Mutating a nanobody against a Faecalicoccus nucleotidyltransferase family protein

The target is a nucleotidyltransferase family protein from Faecalicoccus: MNKSKQIYTLDEIKQIASSVFSQYPTIQSAYLFGSYARCEATPNSDLDFLIQLVDDEFITLKKSFIVDVDLEDAFHKQVDVLTNRDLLKLRSKNIEREMILIYESLSDE

The starting binder is a nanobody, numbered sequentially along its chain: DVQLVESGGGLVQPGGSLRLSCAASESTFSKYAMAWYRQGPGEQRELVAVIKNEDNTNYADSVKGRFTISRDNAKNMVYLLMSNLRPEDTAVYYCNRRENSPWGQGTQVTVSS

Predicted structure:
Amino acid sequence: MNKSKQIYTLDEIKQIASSVFSQYPTIQSAYLFGSYARCEATPNSDLDFLIQLVDDEFITLKKSFIVDVDLEDAFHKQVDVLTNRDLLKLRSKNIEREMILIYESLSDE
Amino acid sequence: DVQLVESGGGLVQPGGSLRLSCAASESTFSKYAMAWYRQGPGEQRELVAVIKNEDNTNYADSVKGRFTISRDNAKNMVYLLMSNLRPEDTAVYYCNRRENSPWGQGTQVTVSS
Repeated sequence: MNKSKQIYTLDEIKQIASSVFSQYPTIQSAYLFGSYARCEATPNSDLDFLIQLVDDEFITLKKSFIVDVDLEDAFHKQVDVLTNRDLLKLRSKNIEREMILIYESLSDE
Repeated sequence: DVQLVESGGGLVQPGGSLRLSCAASESTFSKYAMAWYRQGPGEQRELVAVIKNEDNTNYADSVKGRFTISRDNAKNMVYLLMSNLRPEDTAVYYCNRRENSPWGQGTQVTVSS
């Protein structure tokens, strides 16, 4: 039997991811990228997120792990979470072109 | 619901090596991200290594280059290979996924001459 669920829709991703990200005040916003953002996802595709942190803070090993676990539990899929600092090191323009804003903290609005 | 059994600890000299094992009672526990923690005498429990999959690992600065986390999903096992051990690595080592989940008994590592 298939253990993976169907391919999530963008609306489902926004709703589920926001329930996780909103628990972390240090996360200012989040973007979806990768196969889901390109509308190329398959049932085996991972979810790829880019998060922006408040005040350009580093994400600690512990906080990164907790966010990964929470997302895995919410989606029942493996996830990849990058920060802006990770993106700068990669210098990938493809992520910036394809990324879709899916979560934004209500603070400072 | 999930039981975690740590093993492989012991007494070792500085510079020595040990491999710790973590057996989980459910296969989903070994499928997703897992971590090793340690708690030294009089200290708070600290995260030392994380594995998402074989190609996605991360470490606390204090153990980078000396510890290697790995997994065998077929056996539902997570490992911590510790090399070049130092006295400050003396601690009870635990594996877990969530801090608010039940902890195992841990396995004692003692680094002493």

All structures and binding outcomes here are computed predictions, not measurements.

The first mutant changes binder tyrosine 59 to asparagine, asparagine 96 to leucine and arginine 98 to glutamate. Tyr59 and Asn96 graze target Leu61 and Phe65, respectively, while Arg98 rests on target Val69 and forms salt bridges with Asp70 and Asp73. The predicted complex is much looser than with the starting design, which remains the incumbent, or best so far. No reliable pose emerges. Charge reversal is a plausible cause, though the mutations are not separated.

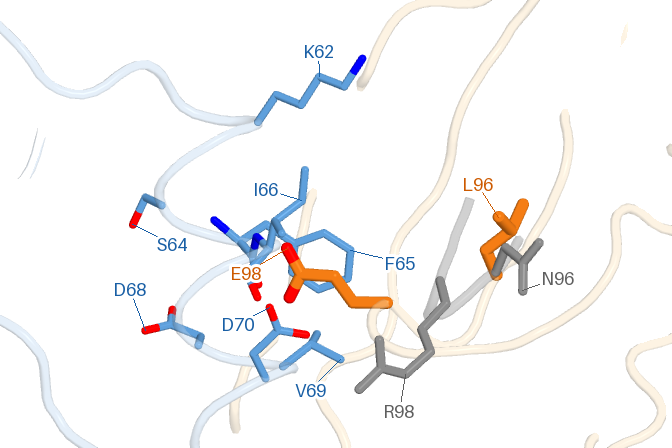
Arginine 98 to glutamate and asparagine 96 to leucine on the earlier pose, with old side chains gray, new ones orange and target residues, including Phe65 and Asp70, blue. Each close-up shows one of several predicted models, with close polar atoms joined by dashes; the description keeps to bonds found in a majority of the models.

Binder asparagine 53, which has no consistent target contact, changes to serine. This produces a large loss in predicted binding. The binder cannot be placed confidently, and the contacts do not explain why.

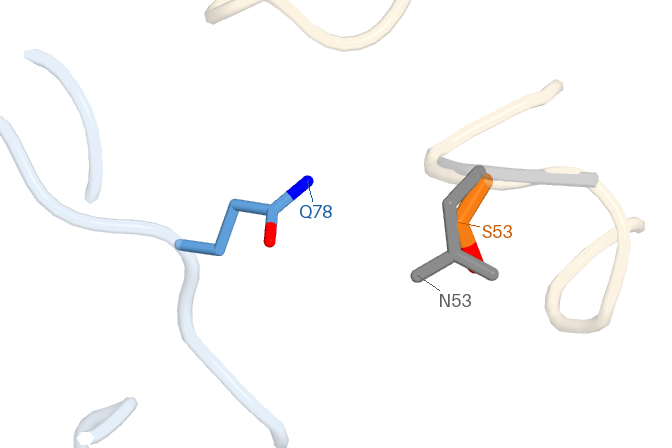
Asparagine 53 to serine on the earlier pose, near target Gln78.

Binder arginine 97, which touches target Val69 and pairs with Glu72 and Asp73, changes to tyrosine. Affinity is estimated to be far lower than the incumbent's. The pose is uncertain, but a neutral ring presumably cannot replace those salt bridges.

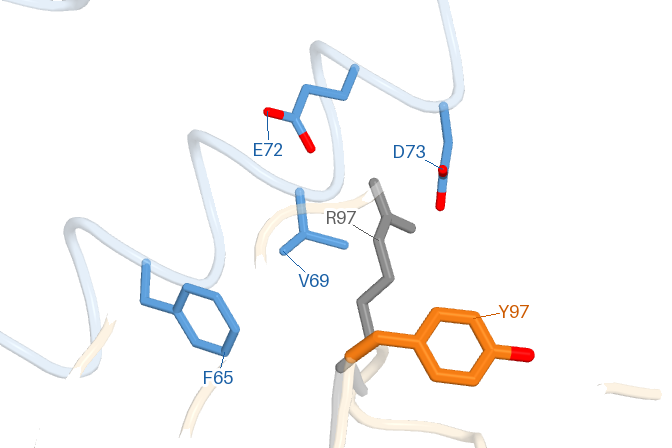
Arginine 97 to tyrosine on the earlier pose, near target Glu72 and Asp73.

Binder glutamate 99, salt-bridged to target Lys62, changes to glutamine. The modelled interface is much less stable, with no dependable pose. Glutamine is similar in size but neutral, suggesting that the charge matters.

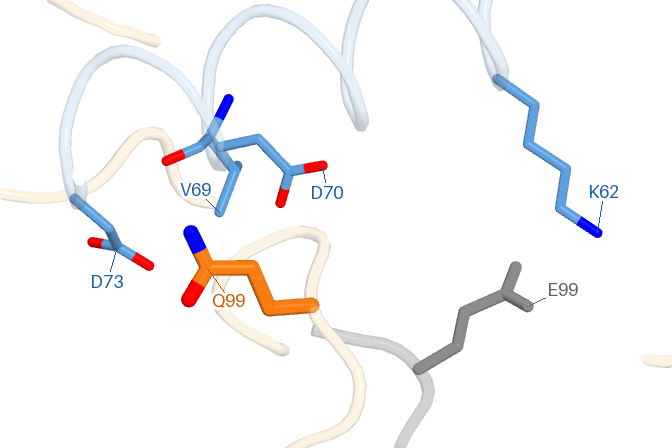
Glutamate 99 to glutamine on the earlier pose, near target Lys62.

Binder tyrosine 32, lying against target Glu72, changes to lysine. The complex is predicted to be tighter, and this mutant becomes the incumbent. Lys32 only brushes Glu72, and binder Ala33 loses contact with target Phe65. The contacts do not explain the gain, though positive charge may suit this acidic surface.

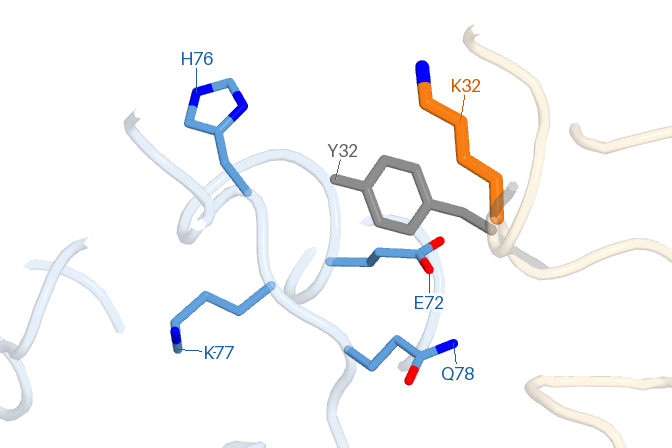
Tyrosine 32 to lysine, near target Glu72 and Gln78.

Binder arginine 98, contacting target Val69, Asp70 and Asp73, changes to serine. Introduced into the incumbent, this produces a loss in predicted binding. Ser98 holds no steady contact, probably because it is short and has no charge to attract the aspartates.

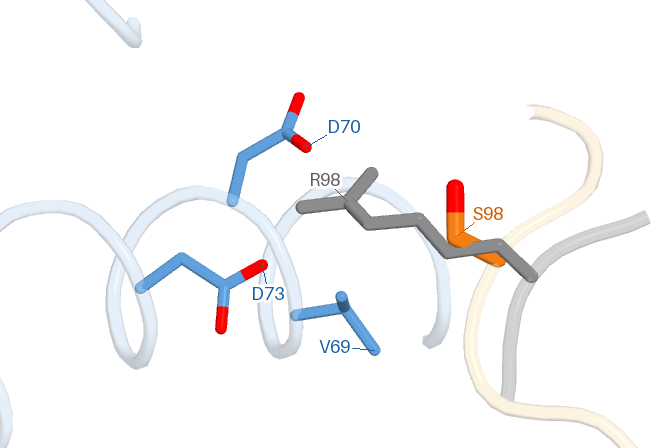
Arginine 98 to serine, near target Val69, Asp70 and Asp73.

The next mutant changes binder valine 50 to tyrosine, lysine 52 to arginine and arginine 97 to methionine. On the target, Val50 touches Leu61 and Phe65, Lys52 engages Asp68, Asp80 and Gln78, and Arg97 pairs with Glu72 and Asp73. Estimated affinity is far lower, and the pose is unresolved. Crowding at position 50 or lost charge at 97 could contribute.

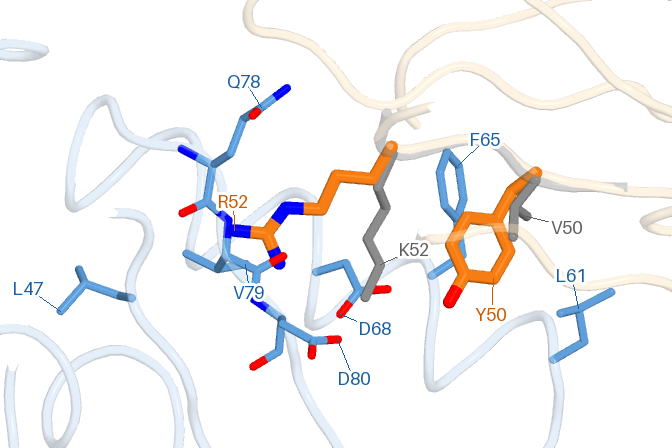
Lysine 52 to arginine and valine 50 to tyrosine on the earlier pose, near target Leu61, Phe65 and Asp68.

Binder asparagine 53 to serine is tried again, now with Asn53 lightly touching target Asp46 and Gln78. The modelled interface is about as stable as before, and the incumbent stays. Ser53 grazes only Gln78. The same mutation fared much worse alongside Tyr32, so its effect appears to depend on the surrounding sequence.

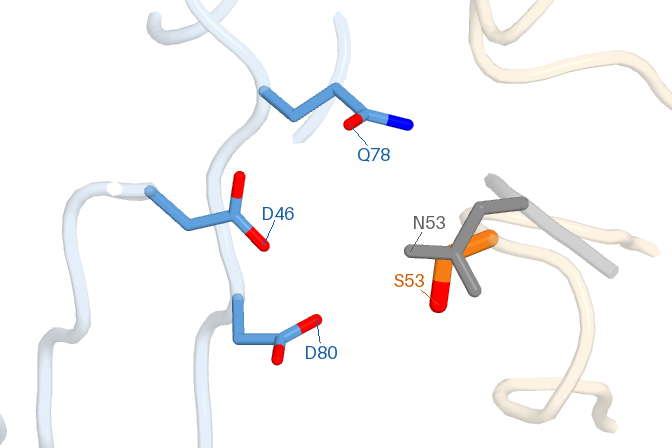
Asparagine 53 to serine, near target Asp46, Gln78 and Asp80.

Binder glutamate 99, the partner of target Lys62, changes to histidine. The predicted complex is much looser, with no trustworthy pose. Like glutamine, histidine lacks the negative charge that this lysine seems to favor.

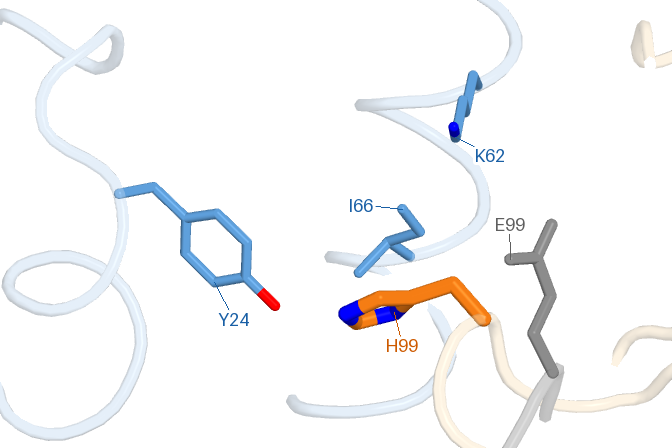
Glutamate 99 to histidine, near target Lys62 and Ile66.

Binder glutamate 54, without a steady target partner, changes to lysine. This produces a gain in predicted binding and is carried forward. Lys54 lies against target Asp80 and forms a salt bridge, plausibly turning repulsion into attraction. Binder Asn53 gains a hydrogen bond to target Asp46, and binder Ala33 regains target Phe65. Binder Lys31 trades its backbone hydrogen bond to target Gln78 for packing.

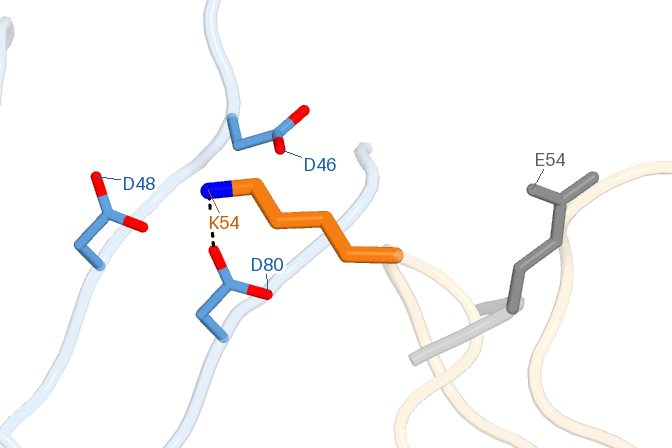
Glutamate 54 to lysine, with the old binder overlaid on the new pose, near target Asp46, Asp48 and Asp80.

Another mutant changes binder asparagine 53 to serine, arginine 97 to glutamine and glutamate 99 to threonine. Asn53 now hydrogen-bonds to target Asp46, Gln78, Asp80 and the Val79 backbone, while Arg97 and Glu99 hold their salt bridges. Affinity is estimated to be far lower. Ser53 keeps only the Val79 hydrogen bond, Gln97 skims target Phe65 and Val69, and Thr99 has no stable contact. These losses apparently outweigh new salt bridges from binder Lys54 to target Asp46 and Asp48.

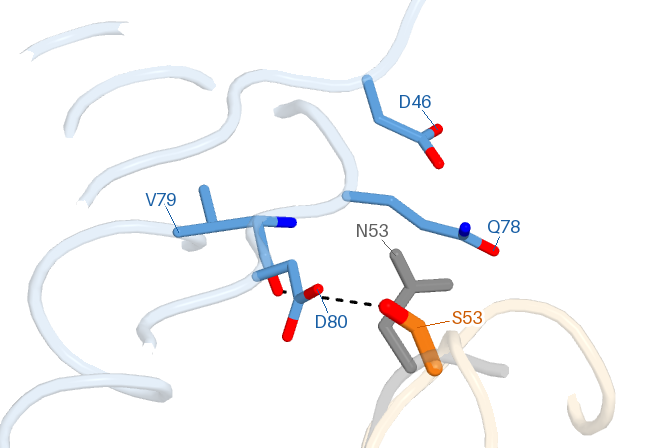
Asparagine 53 to serine, near target Asp46, Gln78, Val79 and Asp80.

Binder arginine 98, spanning target Val69, Asp70 and Asp73, changes to isoleucine. The computed interface is much less stable, and its geometry is uncertain. Together with the serine result, this suggests that hydrophobic bulk is no substitute for the salt bridges.

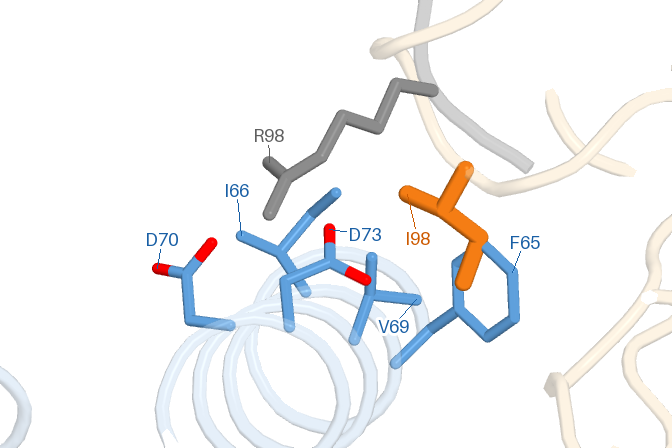
Arginine 98 to isoleucine on the earlier pose, near target Val69, Asp70 and Asp73.

Binder alanine 33, which touches target Phe65 and hydrogen-bonds through its backbone to Glu72, changes to glutamate. The predicted complex is much looser. Glu33 still meets Phe65 but sits close to target Asp68 and Glu72, which probably repel it. Binder Asn53 also loses its hydrogen bonds to target Asp46 and Asp80.

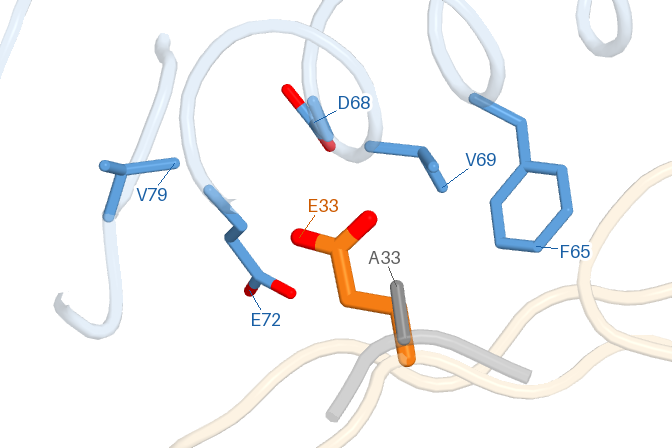
Alanine 33 to glutamate, near target Phe65, Asp68 and Glu72.

The next mutant changes binder asparagine 53 to lysine, arginine 98 to aspartate and glutamate 99 to aspartate. On the target, Asn53 hydrogen-bonds around Gln78, Arg98 pairs with Asp70 and Asp73, and Glu99 pairs with Lys62. The combination produces a large loss in predicted binding, leaving no convincing pose. An acid facing two aspartates is a likely contributor, though its share is unknown.

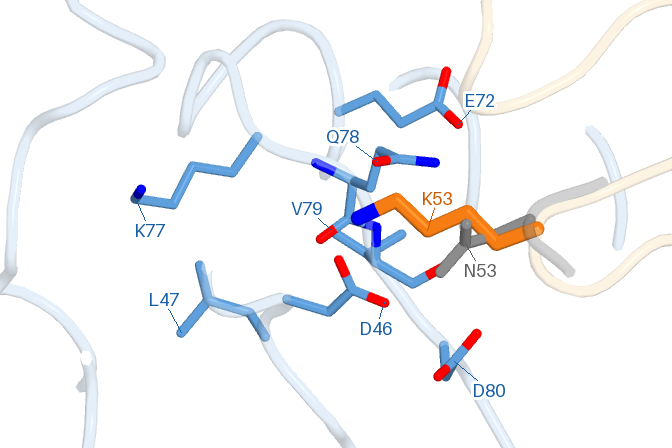
Asparagine 53 to lysine on the earlier pose, near target Asp46, Gln78 and Asp80.

Binder lysine 52 to aspartate, lysine 54 to asparagine and arginine 97 to methionine come together. Lys52 pairs with target Asp68, Lys54 with Asp80, and Arg97 with Glu72 and Asp73. Estimated affinity is far lower, and the binder has no clear placement. Each mutation removes a positive charge, probably weakening attraction to the acidic surface.

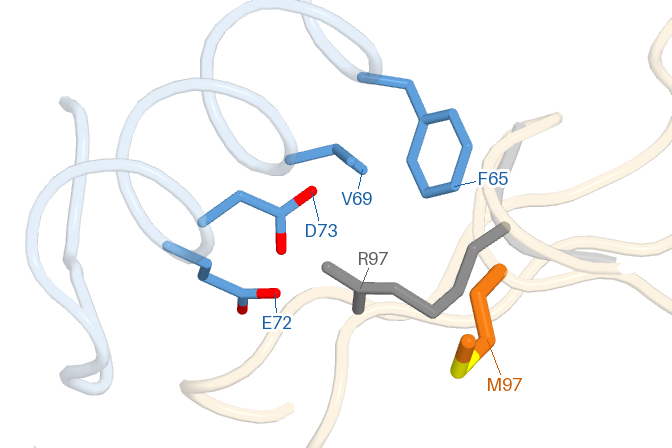
Arginine 97 to methionine on the earlier pose, near target Glu72 and Asp73.

Binder alanine 33, contacting target Phe65 and Glu72, changes to serine. The modelled interface is about as stable as before, so alanine stays. Ser33 keeps both contacts and adds a hydrogen bond to Glu72, while binder Lys54 exchanges packing against target Asp80 for a salt bridge to Asp46. The added hydrogen bond may merely replace one with water.

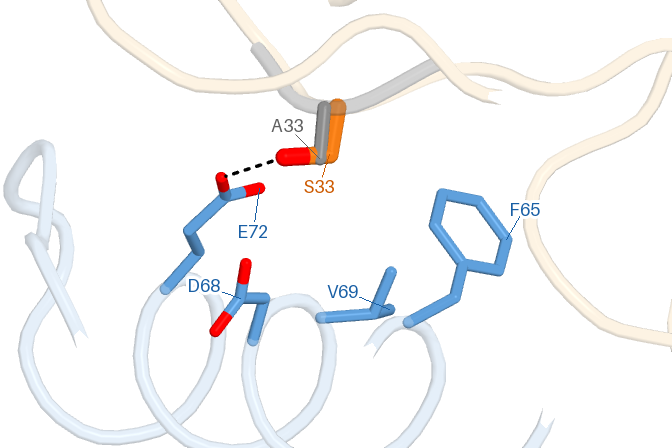
Alanine 33 to serine, near target Phe65 and Glu72.

Binder lysine 31, resting against target Gln78, changes to arginine. The predicted complex is about as tight as with the incumbent, which is retained. Arg31 makes the same contact, so the two long, positive side chains seem interchangeable here.

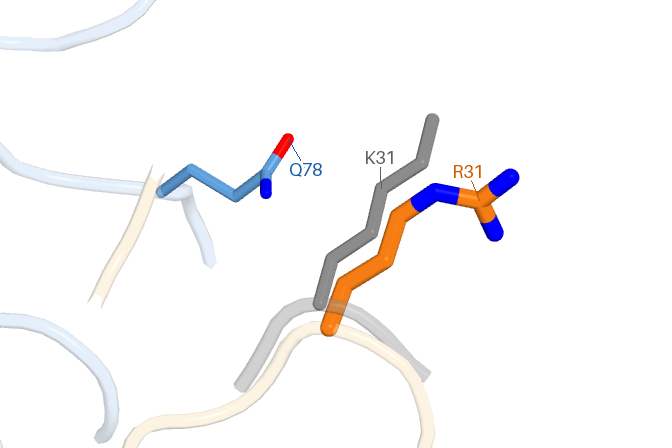
Lysine 31 to arginine, near target Gln78.

Another mutant changes binder lysine 31 to leucine, lysine 32 to phenylalanine and asparagine 58 to glutamate. On the target, Lys31 touches Gln78, Lys32 grazes Glu72, and Asn58 meets Leu61. The combination produces a gain in predicted binding and becomes the incumbent. Leu31 hydrogen-bonds through its backbone to target Gln78, Phe32 nestles among target Met1, Lys3, Glu72, Lys77 and Gln78, and Glu58 keeps Leu61 while hydrogen-bonding to target Ser64. Binder Glu26 and Thr28 gain hydrogen bonds to the target's Met1 backbone. The ring's broad packing may explain the gain, but no mutant isolates it.

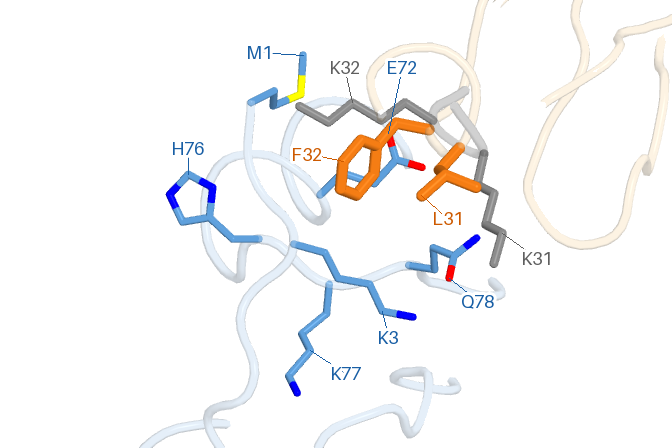
Lysine 32 to phenylalanine and lysine 31 to leucine, near target Met1, Lys3, Glu72, Lys77 and Gln78.

This incumbent is the best overall and is predicted to bind far better than the start, with a confidently modelled interface. It carries lysine 31 to leucine, tyrosine 32 to phenylalanine, glutamate 54 to lysine and asparagine 58 to glutamate: DVQLVESGGGLVQPGGSLRLSCAASESTFSLFAMAWYRQGPGEQRELVAVIKNKDNTEYADSVKGRFTISRDNAKNMVYLLMSNLRPEDTAVYYCNRRENSPWGQGTQVTVSS

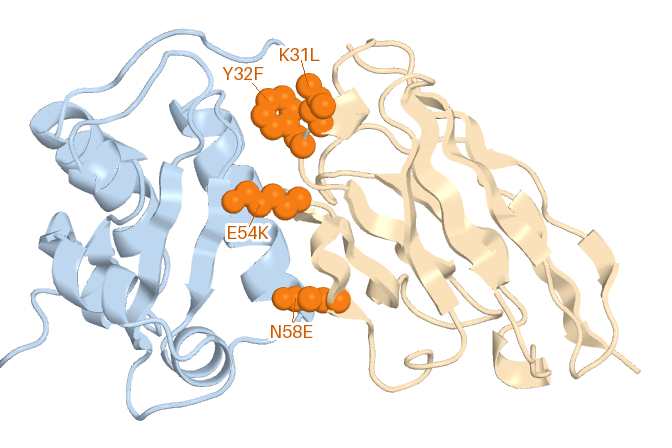
The final complex, with the target pale blue, the binder pale orange and side chains that differ from the start as orange spheres.

The predictions favor a binder that complements the target's charges: Arg97 facing target Glu72 and Asp73, Arg98 facing Asp70 and Asp73, Lys54 facing Asp80, and Glu99 facing Lys62. Single mutations support each of these. Binder Lys52 also pairs with target Asp68, but is never changed alone.

The target's hydrophobic Leu61 and Phe65 are covered by nonpolar binder residues Ala33, Ala35, Leu47 and Val50, and position 33 suits a small, neutral side chain. Binder Asn53 supplies hydrogen bonds around target Gln78, although its value varies with context. Binder Leu31, Phe32 and Glu58 are favored as a set. The predictions argue against removing the charge at binder position 97, 98 or 99, and against placing an acid at 33 or 54, close to the target's own.